A single tyrosine, the only aromatic residue in a site crowded with arginines, sits on a helix of the target, an HTH cro/C1-type domain-containing protein. The binder is an antibody Fv, with VH and VL each numbered sequentially along the chain shown. All structures and binding outcomes here are computed, not measured.

Target sequence: MARSRNRTYSRYTQHALNLLGSLLRASRIERKVSTQALAERAGISRDLLYRIEKGDPRCEIGVVFELAAILGVSLFEPDVGALQKHGREIEDRLTLLPKTVHAPRDEVKDDF

Starting design: VH: EVKLVESGGGLVQPGGSLKLSCAASGITISDYAMSWVRQTPEKRLEWVAYISSEDGFDYYPDTVKGRFTISRDNAKNSLYLQMSSLRSEDTAMYYCAREGKGGKDDVGMDVWGAGTTVTVSS VL: DIQMTQSPSSLSASLGGKVTITCKASQDIVGDLAWYQHKPGKGPRLLIQYANKLLPDIPSRFTGSGSGRDYSFSISNLEPEDIAIYYCLQYDELFTFGGGTQLEIK

The predicted pose of the binder on its target:
């Protein structure tokens, strides 16, 4: 039952999480959506919504993405079609990558 | 059926410490966010602490931040408020309160105790 | 921090009458507002959430309205049991109570 609640994150990660939480809150207010209405729409508690808006790193990523979708906040792309196109491009890259990384060779070490 | 009972209030000197307890019955407090709210002698209500149902996520207003700590003991089904560096303006009736669940029936603080009095005086 | 300004601080009204209490938030709270009744010896009682939704078992003579920053609470057909202090609470960003309104029945 032990949790990783004491996990340490970089300053960059913490700032990014705070930014995302603030963006979701700002978008919710701009759209005139109450915390209660958003929590009901997303099927979550207001407690979890408060945590997400404050940048808590332990929130489920699926919930965070769903809130962004409900509020019209673009994560990666502005719509489903653009997401699908970008996803296909990444899949194409994956099929072109080597299956095995080349092992380092035993050569003279005075290189690079 | 759901009942919250505060205890641990009393008279303390400025700069002193006190720990309040809130015993719950009829619910499992680890399933809910919980708060402490106080009523001053001037009859103002002030929220002073919030603890998420998820451990390690707690909030305080600036007036008590660094001096008050909310915690819970799930085995005892109890909520606590550790108060330190007490000031005369901390004199109040202290209530514990349960936050509502999410979804359609989610409400603010819907279940309250009857309170315990803290007096900070020379 | 969101500030809540509640008016008036006290009221006196006749049985069977109607009173109105207002709360103004320092910023848009998008309807995240509740109304509480508080009587001595007990914890506050939640009457209204969502600015205008009565909780079960609360008489319909209690009403709430408002949006944005401006909210109102009314009690009609006043009864002696309505003597209490009434508070608004914003819960859009953590919690801020209004200053309270003491209701007396003359």
């Amino acid at each position: 039952m032990a949790r990783s609640r004491n996990r340490t994150y970089s300053r960059y990660t913490q700032h990014a999480l705070n930014l995302l939480g603030s963006l979701l809150r700002a978008s919710r207010i701009e759209r005139k959506v109450s915390t209660q209405a958003l929590a009901e729409r997303a099927g979550i508690s207001r407690d979890l919504l408060y945590r997400i808006e404050k940048g808590d790193p332990r929130c489920e990523i699926g919930v965070v993405f769903e809130l962004a979708a409900i509020l019209g906040v673009s994560l990666f792309e502005p719509d489903v079609g653009a997401l699908q196109k970008h996803g296909r491009e990444i899949e194409d890259r994956l099929t072109l990558l080597p299956k095995t990384v080349h092992a380092p060779r035993d050569e003279v070490k005075d290189d690079f | 059926e759901v009942k919250l009972v505060e205890s641990g209030g009393g008279l303390v000197q400025p700069g002193g410490s006190l720990k309040l307890s809130c015993a719950a019955s009829g619910i499992t407090i680890s399933d809910y966010a919980m708060s402490w709210v106080r009523q001053t002698p001037e009859k103002r209500l002030e929220w002073v602490a919030y603890i998420s149902s998820e451990d390690g996520f707690d909030y305080y207003p600036d007036t008590v931040k660094g001096r008050f700590t909310i915690s819970r003991d799930n085995a005892k089904n109890s909520l606590y408020l550790q108060m330190s560096s007490l000031r005369s303006e901390d004199t109040a009736m202290y209530y514990c309160a349960r936050e509502g669940k999410g979804g359609k029936d989610d409400v603010g603080m819907d279940v309250w105790g009857a309170g315990t009095t803290v007096t900070v005086s020379s | 921090d969101i500030q809540m300004t509640q008016s008036p601080s006290s009221l006196s009204a006749s049985l069977g009458g109607k009173v109105t209490i207002t709360c103004k938030a320092s910023q848009d709270i998008v309807g995240d507002l509740a109304w509480y009744q508080h009587k001595p010896g007990k914890g506050p009682r939640l009457l209204i959430q969502y600015a205008n939704k009565l909780l079960p078992d609360i008489p319909s003579r209690f009403t709430g309205s408002g949006s944005g920053r401006d909210y109102s609470f009314s009690i009609s057909n006043l009864e002696p049991e309505d003597i209490a202090i009434y508070y608004c609470l914003q819960y859009d960003e953590l919690f801020t109570f209004g200053g309270g309104t003491q209701l007396e029945i003359k």

In this first lead, CDR-H2 meets target Asp47, Arg51 and Arg58, while CDR-H3 pairs two acids with target Arg46. The VL loops cover the target from Arg25 to Gln36 and also reach its Tyr50 and Lys54.

## Step 1: VL 30, 92 and 93

Combining VL Val30 to Gly, Asp92 to Thr and Glu93 to Ala yields a binder predicted to grip far less firmly than the current lead. In CDR-L1, glycine replaces valine's packing against target Lys32, Val33 and Ser34 with a backbone hydrogen bond to Ser34. In CDR-L3, threonine hydrogen-bonds to target Arg28, but the two acids' salt bridges to target Arg25, Arg28 and Lys54 disappear. Either the lost packing or the lost charge could be responsible.

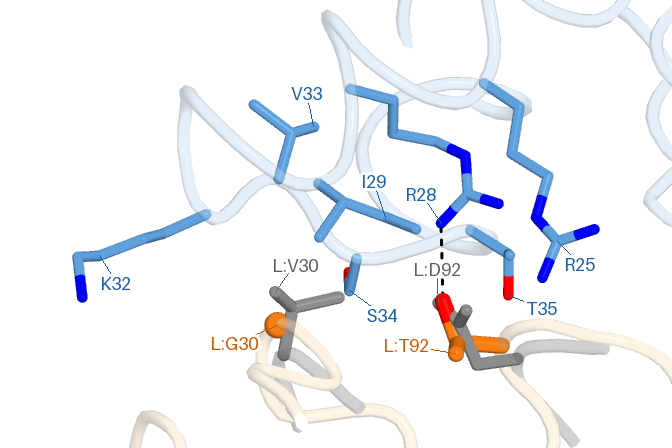
VL Asp92 to Thr and Val30 to Gly near target Arg25, Arg28 and Lys32 to Thr35, with old side chains gray, new ones orange and target residues blue. Dashes in these pictures mark polar contacts in a single prediction; the text goes by what most predictions agree on, which may be fewer bonds.

## Step 2: VL 91

Scoring VL Tyr91 to Arg suggests essentially unchanged binding. This CDR-L3 tyrosine hydrogen-bonds to target Gln36 and leans against target Arg46. Arginine puts a like charge beside Arg46 but bonds to it through the backbone. Arg46 also swaps acidic partners, from VH Glu99 to VL Asp32, which may offset the repulsion. Tyr91 stays.

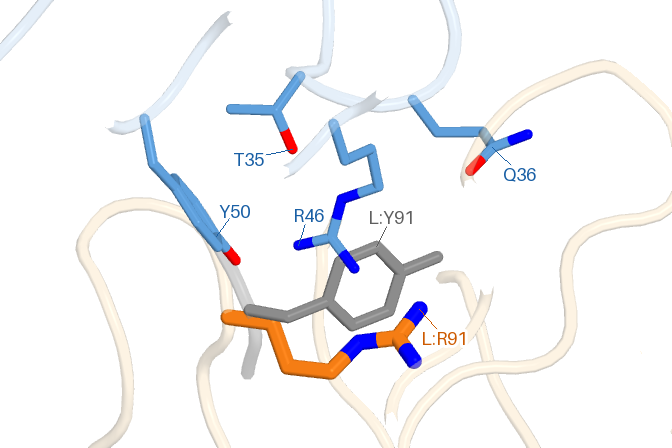
VL Tyr91 to Arg, with target Thr35, Gln36, Arg46 and Tyr50.

## Step 3: VH 56 and VL 30

If VH Gly56 to Asp and VL Val30 to Leu were made, predicted binding would be compromised. The CDR-H2 aspartate only grazes target Arg3 and Arg58, and leucine keeps target Lys32 and Ser34 but loses Val33. Nearby, VH Ser52 releases target Asp47 and VL Asp32 releases target Arg28. A new salt bridge from VH Asp55 to target Arg51 apparently cannot compensate.

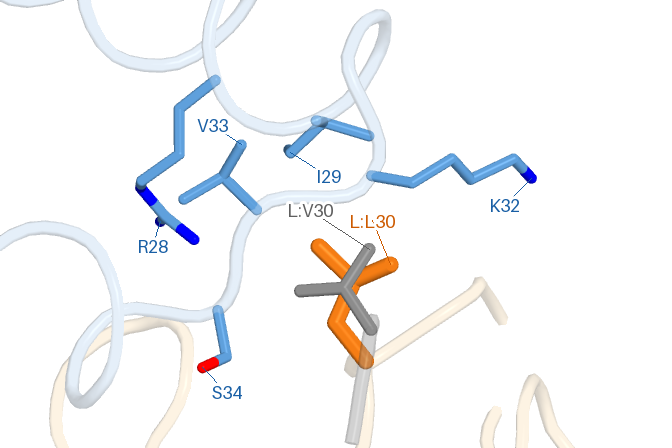
VL Val30 to Leu, with target Arg28, Ile29 and Lys32 to Ser34.

## Step 4: VL 30 and 93

Consider VL Val30 to His with Glu93 to Asp, which is predicted to worsen binding sharply. The complex can no longer be modelled reliably, so the new contacts are unknown. Histidine may fit poorly where compact valine lay against target Lys32 to Ser34. Aspartate keeps the charge that paired with target Arg25 and Lys54, though with less reach.

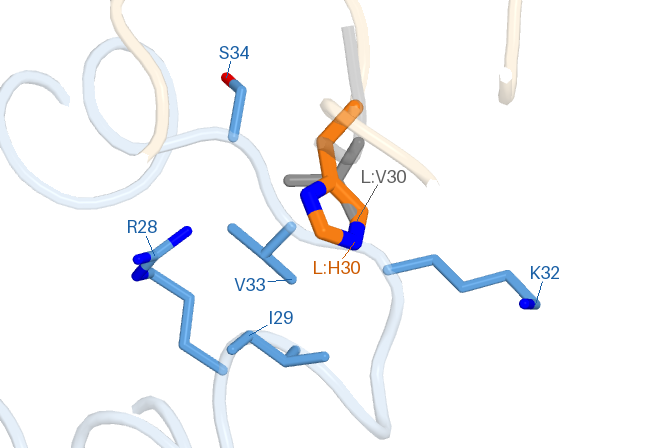
VL Val30 to His, with target Arg28, Ile29 and Lys32 to Ser34.

## Step 5: VH 50, VL 49 and 92

The variant with VH Tyr50 to Ile, VL Gln49 to Thr and VL Asp92 to Leu shows about the same predicted binding. Isoleucine gives up the CDR-H2 tyrosine's contacts with target Asp47 and Tyr50, while framework position 49 stays marginal. Leucine loses the bridges to target Arg25 and Arg28, but its backbone bonds to target Tyr50. The binder shifts and VH Val107 settles against target Gln36 and Arg46, perhaps balancing the losses. The lead is unchanged.

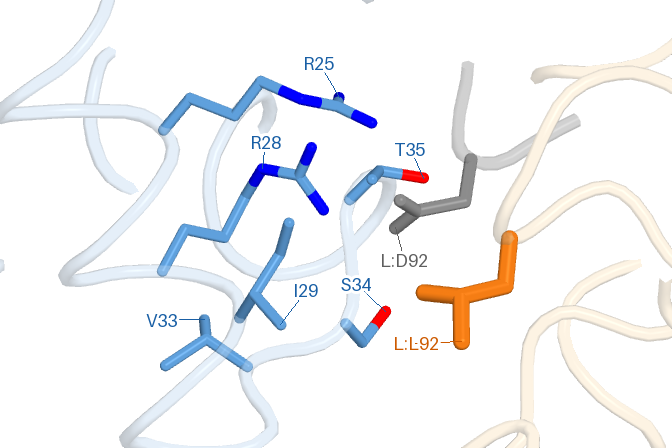
VL Asp92 to Leu, with target Arg25, Arg28, Ile29 and Val33 to Thr35.

## Step 6: VH 106

The computed reading of VH Asp106 to Glu is probably no real difference in affinity. This CDR-H3 aspartate forms a salt bridge with target Arg46 and a backbone bond to target Gln36, whereas the longer glutamate merely brushes Gln36. That particular bridge seems dispensable, at least while the residue remains acidic. Asp106 stays.

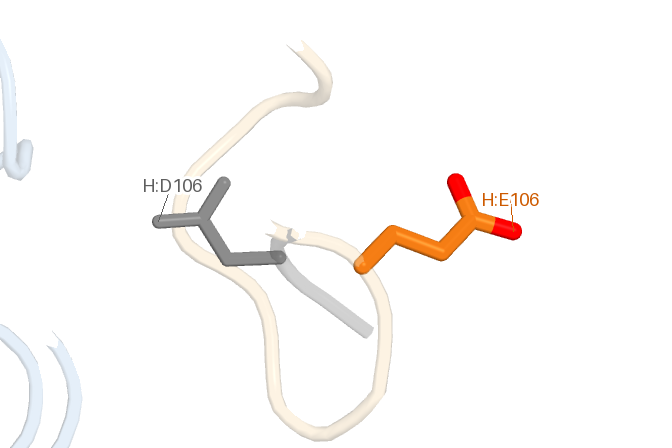
VH Asp106 to Glu, with the old binder laid onto the new pose and no target residue close enough to draw.

## Step 7: VH 55, VL 32 and 94

Combining VH Asp55 to Ser, VL Asp32 to Thr and VL Leu94 to Asp yields a binder expected to grip about as firmly as the current lead. Threonine surrenders the CDR-L1 aspartate's bridge to target Arg28 and hydrogen bonds to target Thr35. In exchange, serine in CDR-H2 bonds to target Arg51, and Asp94 in CDR-L3 bonds to target Tyr50 and takes over target Lys54 from VL Glu93. Gains and losses plausibly cancel, and none of the three is kept.

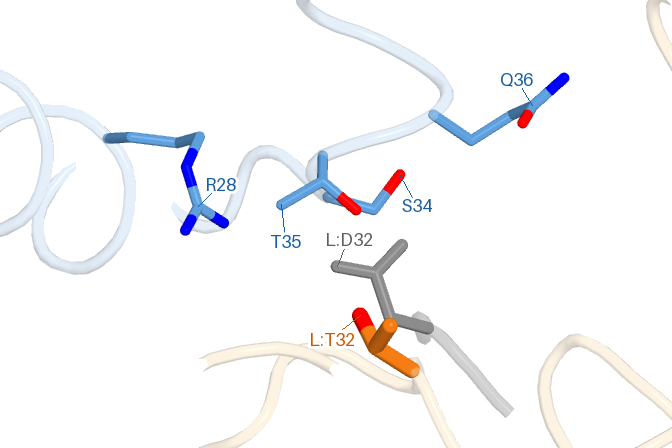
VL Asp32 to Thr, with target Arg28 and Ser34 to Gln36.

## Step 8: VH 55 and VL 94

Scoring VH Asp55 to Asn with VL Leu94 to Met suggests better binding. Asparagine preserves the backbone bond to target Arg58, and neighbouring VH Gly56 adds another. Leucine hardly reached target Tyr50, but flexible methionine lies against it. Sulfur-containing side chains suit aromatic rings, making this a plausible source of the gain, although neither substitution is tested alone. Both enter the lead.

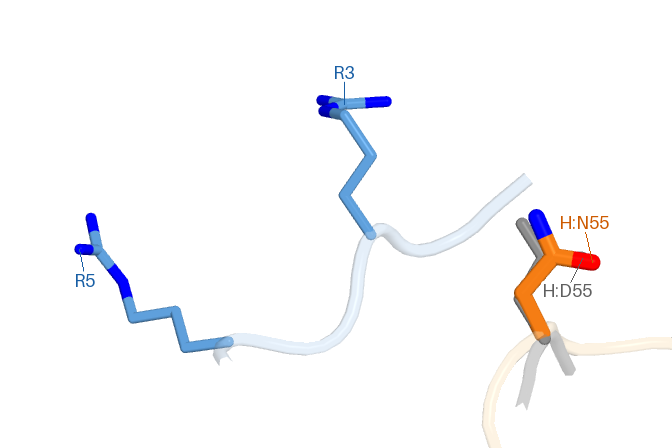
VH Asp55 to Asn, with target Arg3 and Arg5.

## Step 9: VH 57 and 106, VL 28

If VH Phe57 to Leu, VH Asp106 to Leu and VL Asp28 to Glu were made, modelled binding would suffer. The CDR-H2 phenylalanine spans target Arg51, Lys54 and Asp56; leucine retains only Asp56 and picks up Arg58. Leu106 abandons target Arg46. In CDR-L1, Glu28 reproduces the aspartate's contacts with target Ile29 and Lys32, so the VH substitutions are the likelier cause.

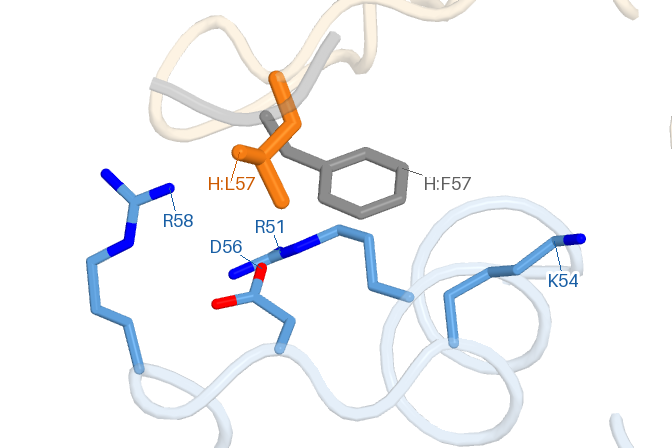
VH Phe57 to Leu, with target Arg51, Lys54, Asp56 and Arg58.

## Step 10: VH 107 and VL 50

Consider VH Val107 to Thr with VL Tyr50 to Leu, which is predicted to leave binding much as it is. Position 107 in CDR-H3 skims target Arg46 either way. In CDR-L2, leucine still rests against target Gln36 but cannot make tyrosine's hydrogen bond to it, suggesting that this bond contributes little. Neither is carried forward.

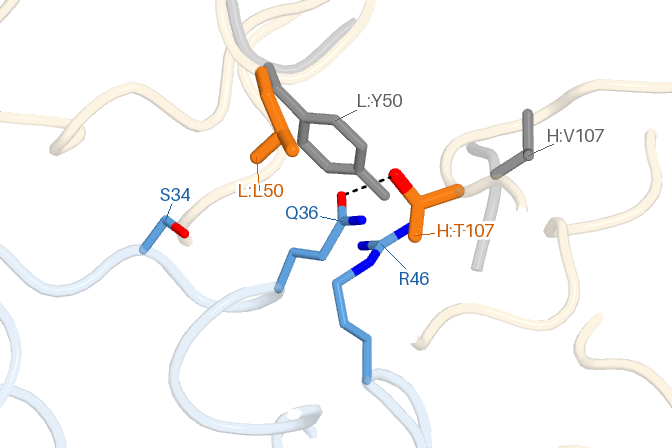
VL Tyr50 to Leu and VH Val107 to Thr, with target Ser34, Gln36 and Arg46.

## Step 11: VH 106 and VL 92

The variant with VH Asp106 to Thr and VL Asp92 to His shows greatly reduced predicted binding. No dependable model of the complex emerges. The substitutions remove the acids paired with target Arg46 and with target Arg25 and Arg28. Step 5 tolerated losing those bridges in a shifted pose, so the incoming side chains may matter as well as the missing charges.

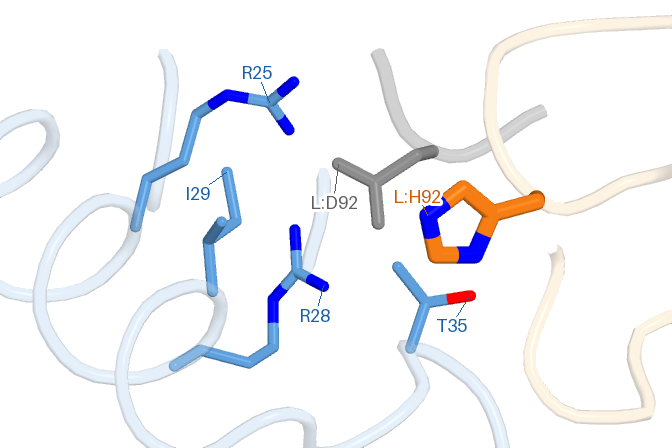
VL Asp92 to His, with target Arg25, Arg28, Ile29 and Thr35.

## Step 12: VL 32

The computed reading of VL Asp32 to Lys is probably a large loss in affinity. Aspartate bridges to target Arg28 and hydrogen-bonds to both the side chain and backbone of target Thr35. With lysine, the binder's placement becomes uncertain. Since threonine was tolerated alongside other substitutions in step 7, a long, positive side chain beside Arg28 probably does harm beyond removing those bonds.

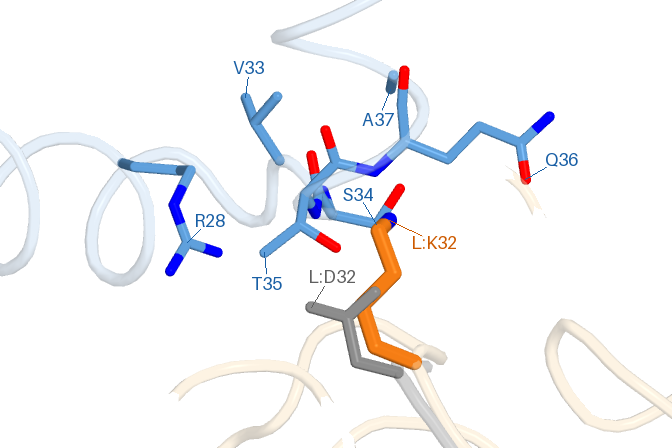
VL Asp32 to Lys, with the variant laid onto the earlier design's pose beside target Arg28 and Val33 to Ala37.

## Step 13: VH 107

VH Val107 to Ile yields a binder predicted to grip about as firmly as the current lead. Both side chains make only glancing contact with target Arg46, so the extra carbon seems to find nothing useful to cover. Valine stays.

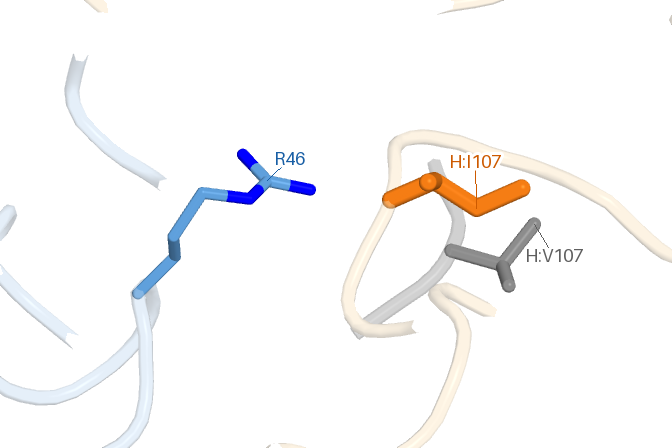
VH Val107 to Ile, with target Arg46.

## Step 14: VH 108

Scoring VH Gly108 to Thr suggests better binding. Direct contacts do not explain it, since both residues sit at the fringe of target Arg46. Elsewhere, VL Tyr91 regains its hydrogen bond to target Gln36, and VL Tyr50 moves from Gln36 to target Ser34. Replacing flexible glycine with a β-branched residue may steady CDR-H3 and its neighbours. Thr108 joins the lead.

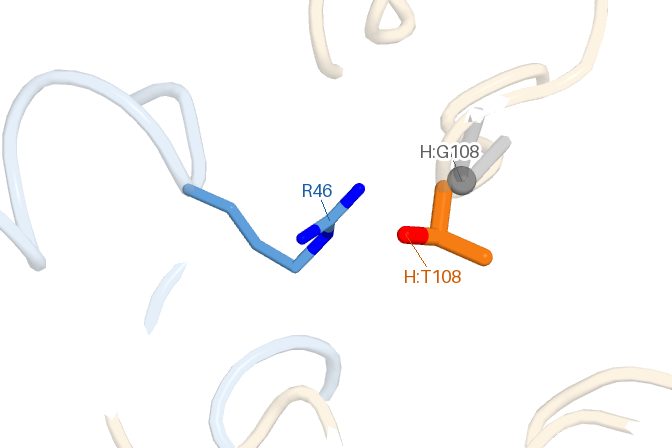
VH Gly108 to Thr, with target Arg46.

## Step 15: VH 52, 57 and 106

If VH Ser52 to Gly, Phe57 to Thr and Asp106 to Gly were made, binding would be expected to weaken. Gly52 in CDR-H2 lacks the hydroxyl that bonded to target Asp47, and Gly106 loses hold of target Arg46. Thr57 hydrogen-bonds to target Asp56 and Arg58 but no longer covers target Lys54. As in step 9, Phe57 and Asp106 leave together, so their contributions cannot be separated.

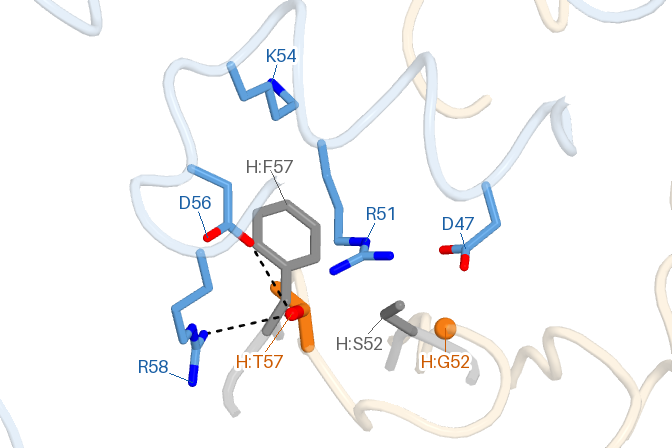
VH Phe57 to Thr and Ser52 to Gly, with target Asp47, Arg51, Lys54, Asp56 and Arg58.

## Step 16: VH 55, VL 50 and 93

Consider VH Asn55 to His, VL Tyr50 to Gln and VL Glu93 to Asp, which together are predicted to improve binding. Histidine keeps the backbone bond to target Arg58 and adds packing against it. Glutamine lies against target Gln36 instead of Ser34. Asp93 retains the contact with target Arg25 and the bridge to target Lys54, which points to His30 as the likelier problem in step 4. No single substitution can be credited, and all three enter the lead.

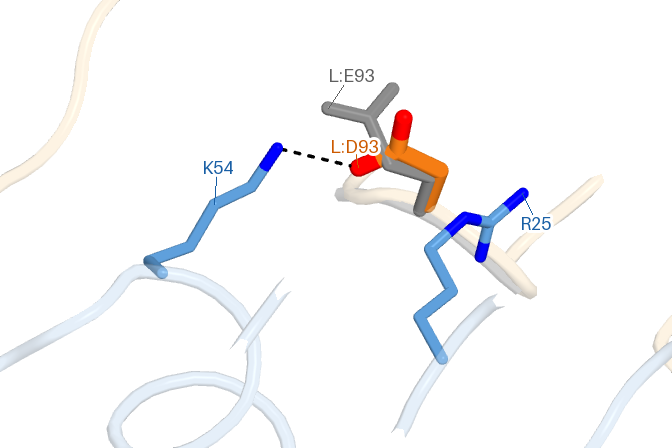
VL Glu93 to Asp, with target Arg25 and Lys54.

## Step 17: VH 52, VL 30 and 32

The variant with VH Ser52 to Gln, VL Val30 to Gln and VL Asp32 to Asn shows far weaker predicted binding. Its position on the target cannot be established with confidence. The glutamines may crowd places that suited small residues, beside target Asp47 and target Ile29 to Ser34, while asparagine removes the charge facing target Arg28. Any of the three could contribute.

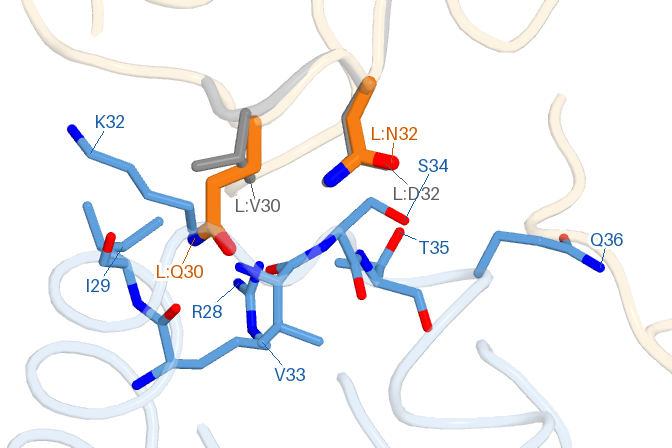
VL Val30 to Gln and Asp32 to Asn, with the variant laid onto the earlier design's pose beside target Arg28, Ile29 and Lys32 to Gln36.

## Step 18: VH 55

The computed reading of VH His55 to Asp is probably little difference in affinity. Restoring the original aspartate leaves only faint contact with target Ser4 and Arg58, and VH Glu54 loses its bridge to target Arg51. Position 55 thus seems permissive, hinting that the gains in steps 8 and 16 owe more to their VL substitutions. His55 stays.

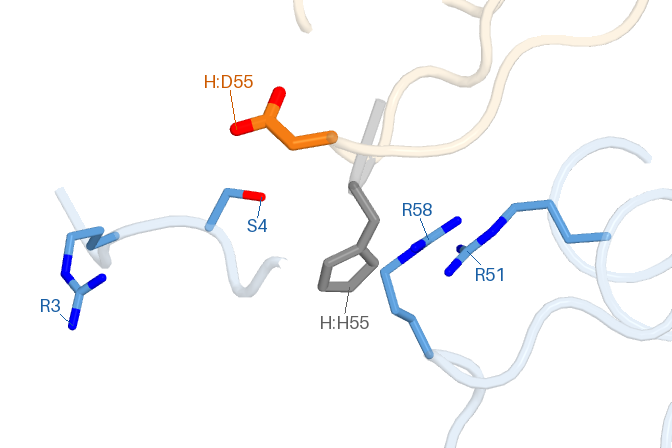
VH His55 to Asp, with target Arg3, Ser4, Arg51 and Arg58.

## The resulting design

The best design is the lead from step 16, predicted to bind far better than the start, with a confidently modelled interface. It carries VH Asp55 to His and Gly108 to Thr, and VL Tyr50 to Gln, Glu93 to Asp and Leu94 to Met.

Final sequence: VH: EVKLVESGGGLVQPGGSLKLSCAASGITISDYAMSWVRQTPEKRLEWVAYISSEHGFDYYPDTVKGRFTISRDNAKNSLYLQMSSLRSEDTAMYYCAREGKGGKDDVTMDVWGAGTTVTVSS VL: DIQMTQSPSSLSASLGGKVTITCKASQDIVGDLAWYQHKPGKGPRLLIQQANKLLPDIPSRFTGSGSGRDYSFSISNLEPEDIAIYYCLQYDDMFTFGGGTQLEIK

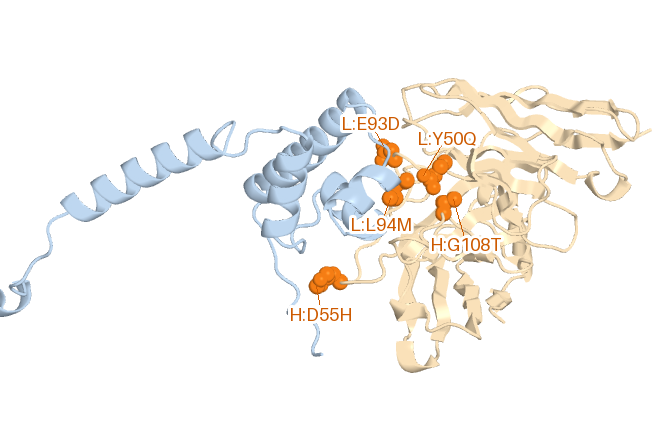
The final complex, with the target pale blue, the binder pale orange and side chains that differ from the start as orange spheres.

## What this target wants

The predictions favor acids facing the target's basic residues: VL Asp32 and Asp92 at Arg28 and Arg25, VL Asp28 at Lys32, VL Asp93 at Lys54, VH Glu54 at Arg51, and VH Glu99 and Asp106 at Arg46. Some bridges can be traded away, but replacing an acid without compensating contacts usually accompanies weaker predicted binding. Target Asp47 is best met by the hydroxyls of VH Tyr50, Ser52 and Ser53.

For packing, the models favor compact VL Val30 against the target's Lys32 to Ser34 loop, aromatic VH Phe57 across target Arg51, Lys54 and Asp56, and VL Met94 against target Tyr50. Behind the interface they prefer threonine to glycine at VH 108, while VH 55, VH 107 and VL 50 accept several side chains.

The clearest thing to avoid is a positive charge at VL 32. Replacing VL Val30, VH Ser52 or VH Phe57, or neutralizing VH Asp106, also looks risky: every variant that does so has weaker predicted binding, although each carries other substitutions too.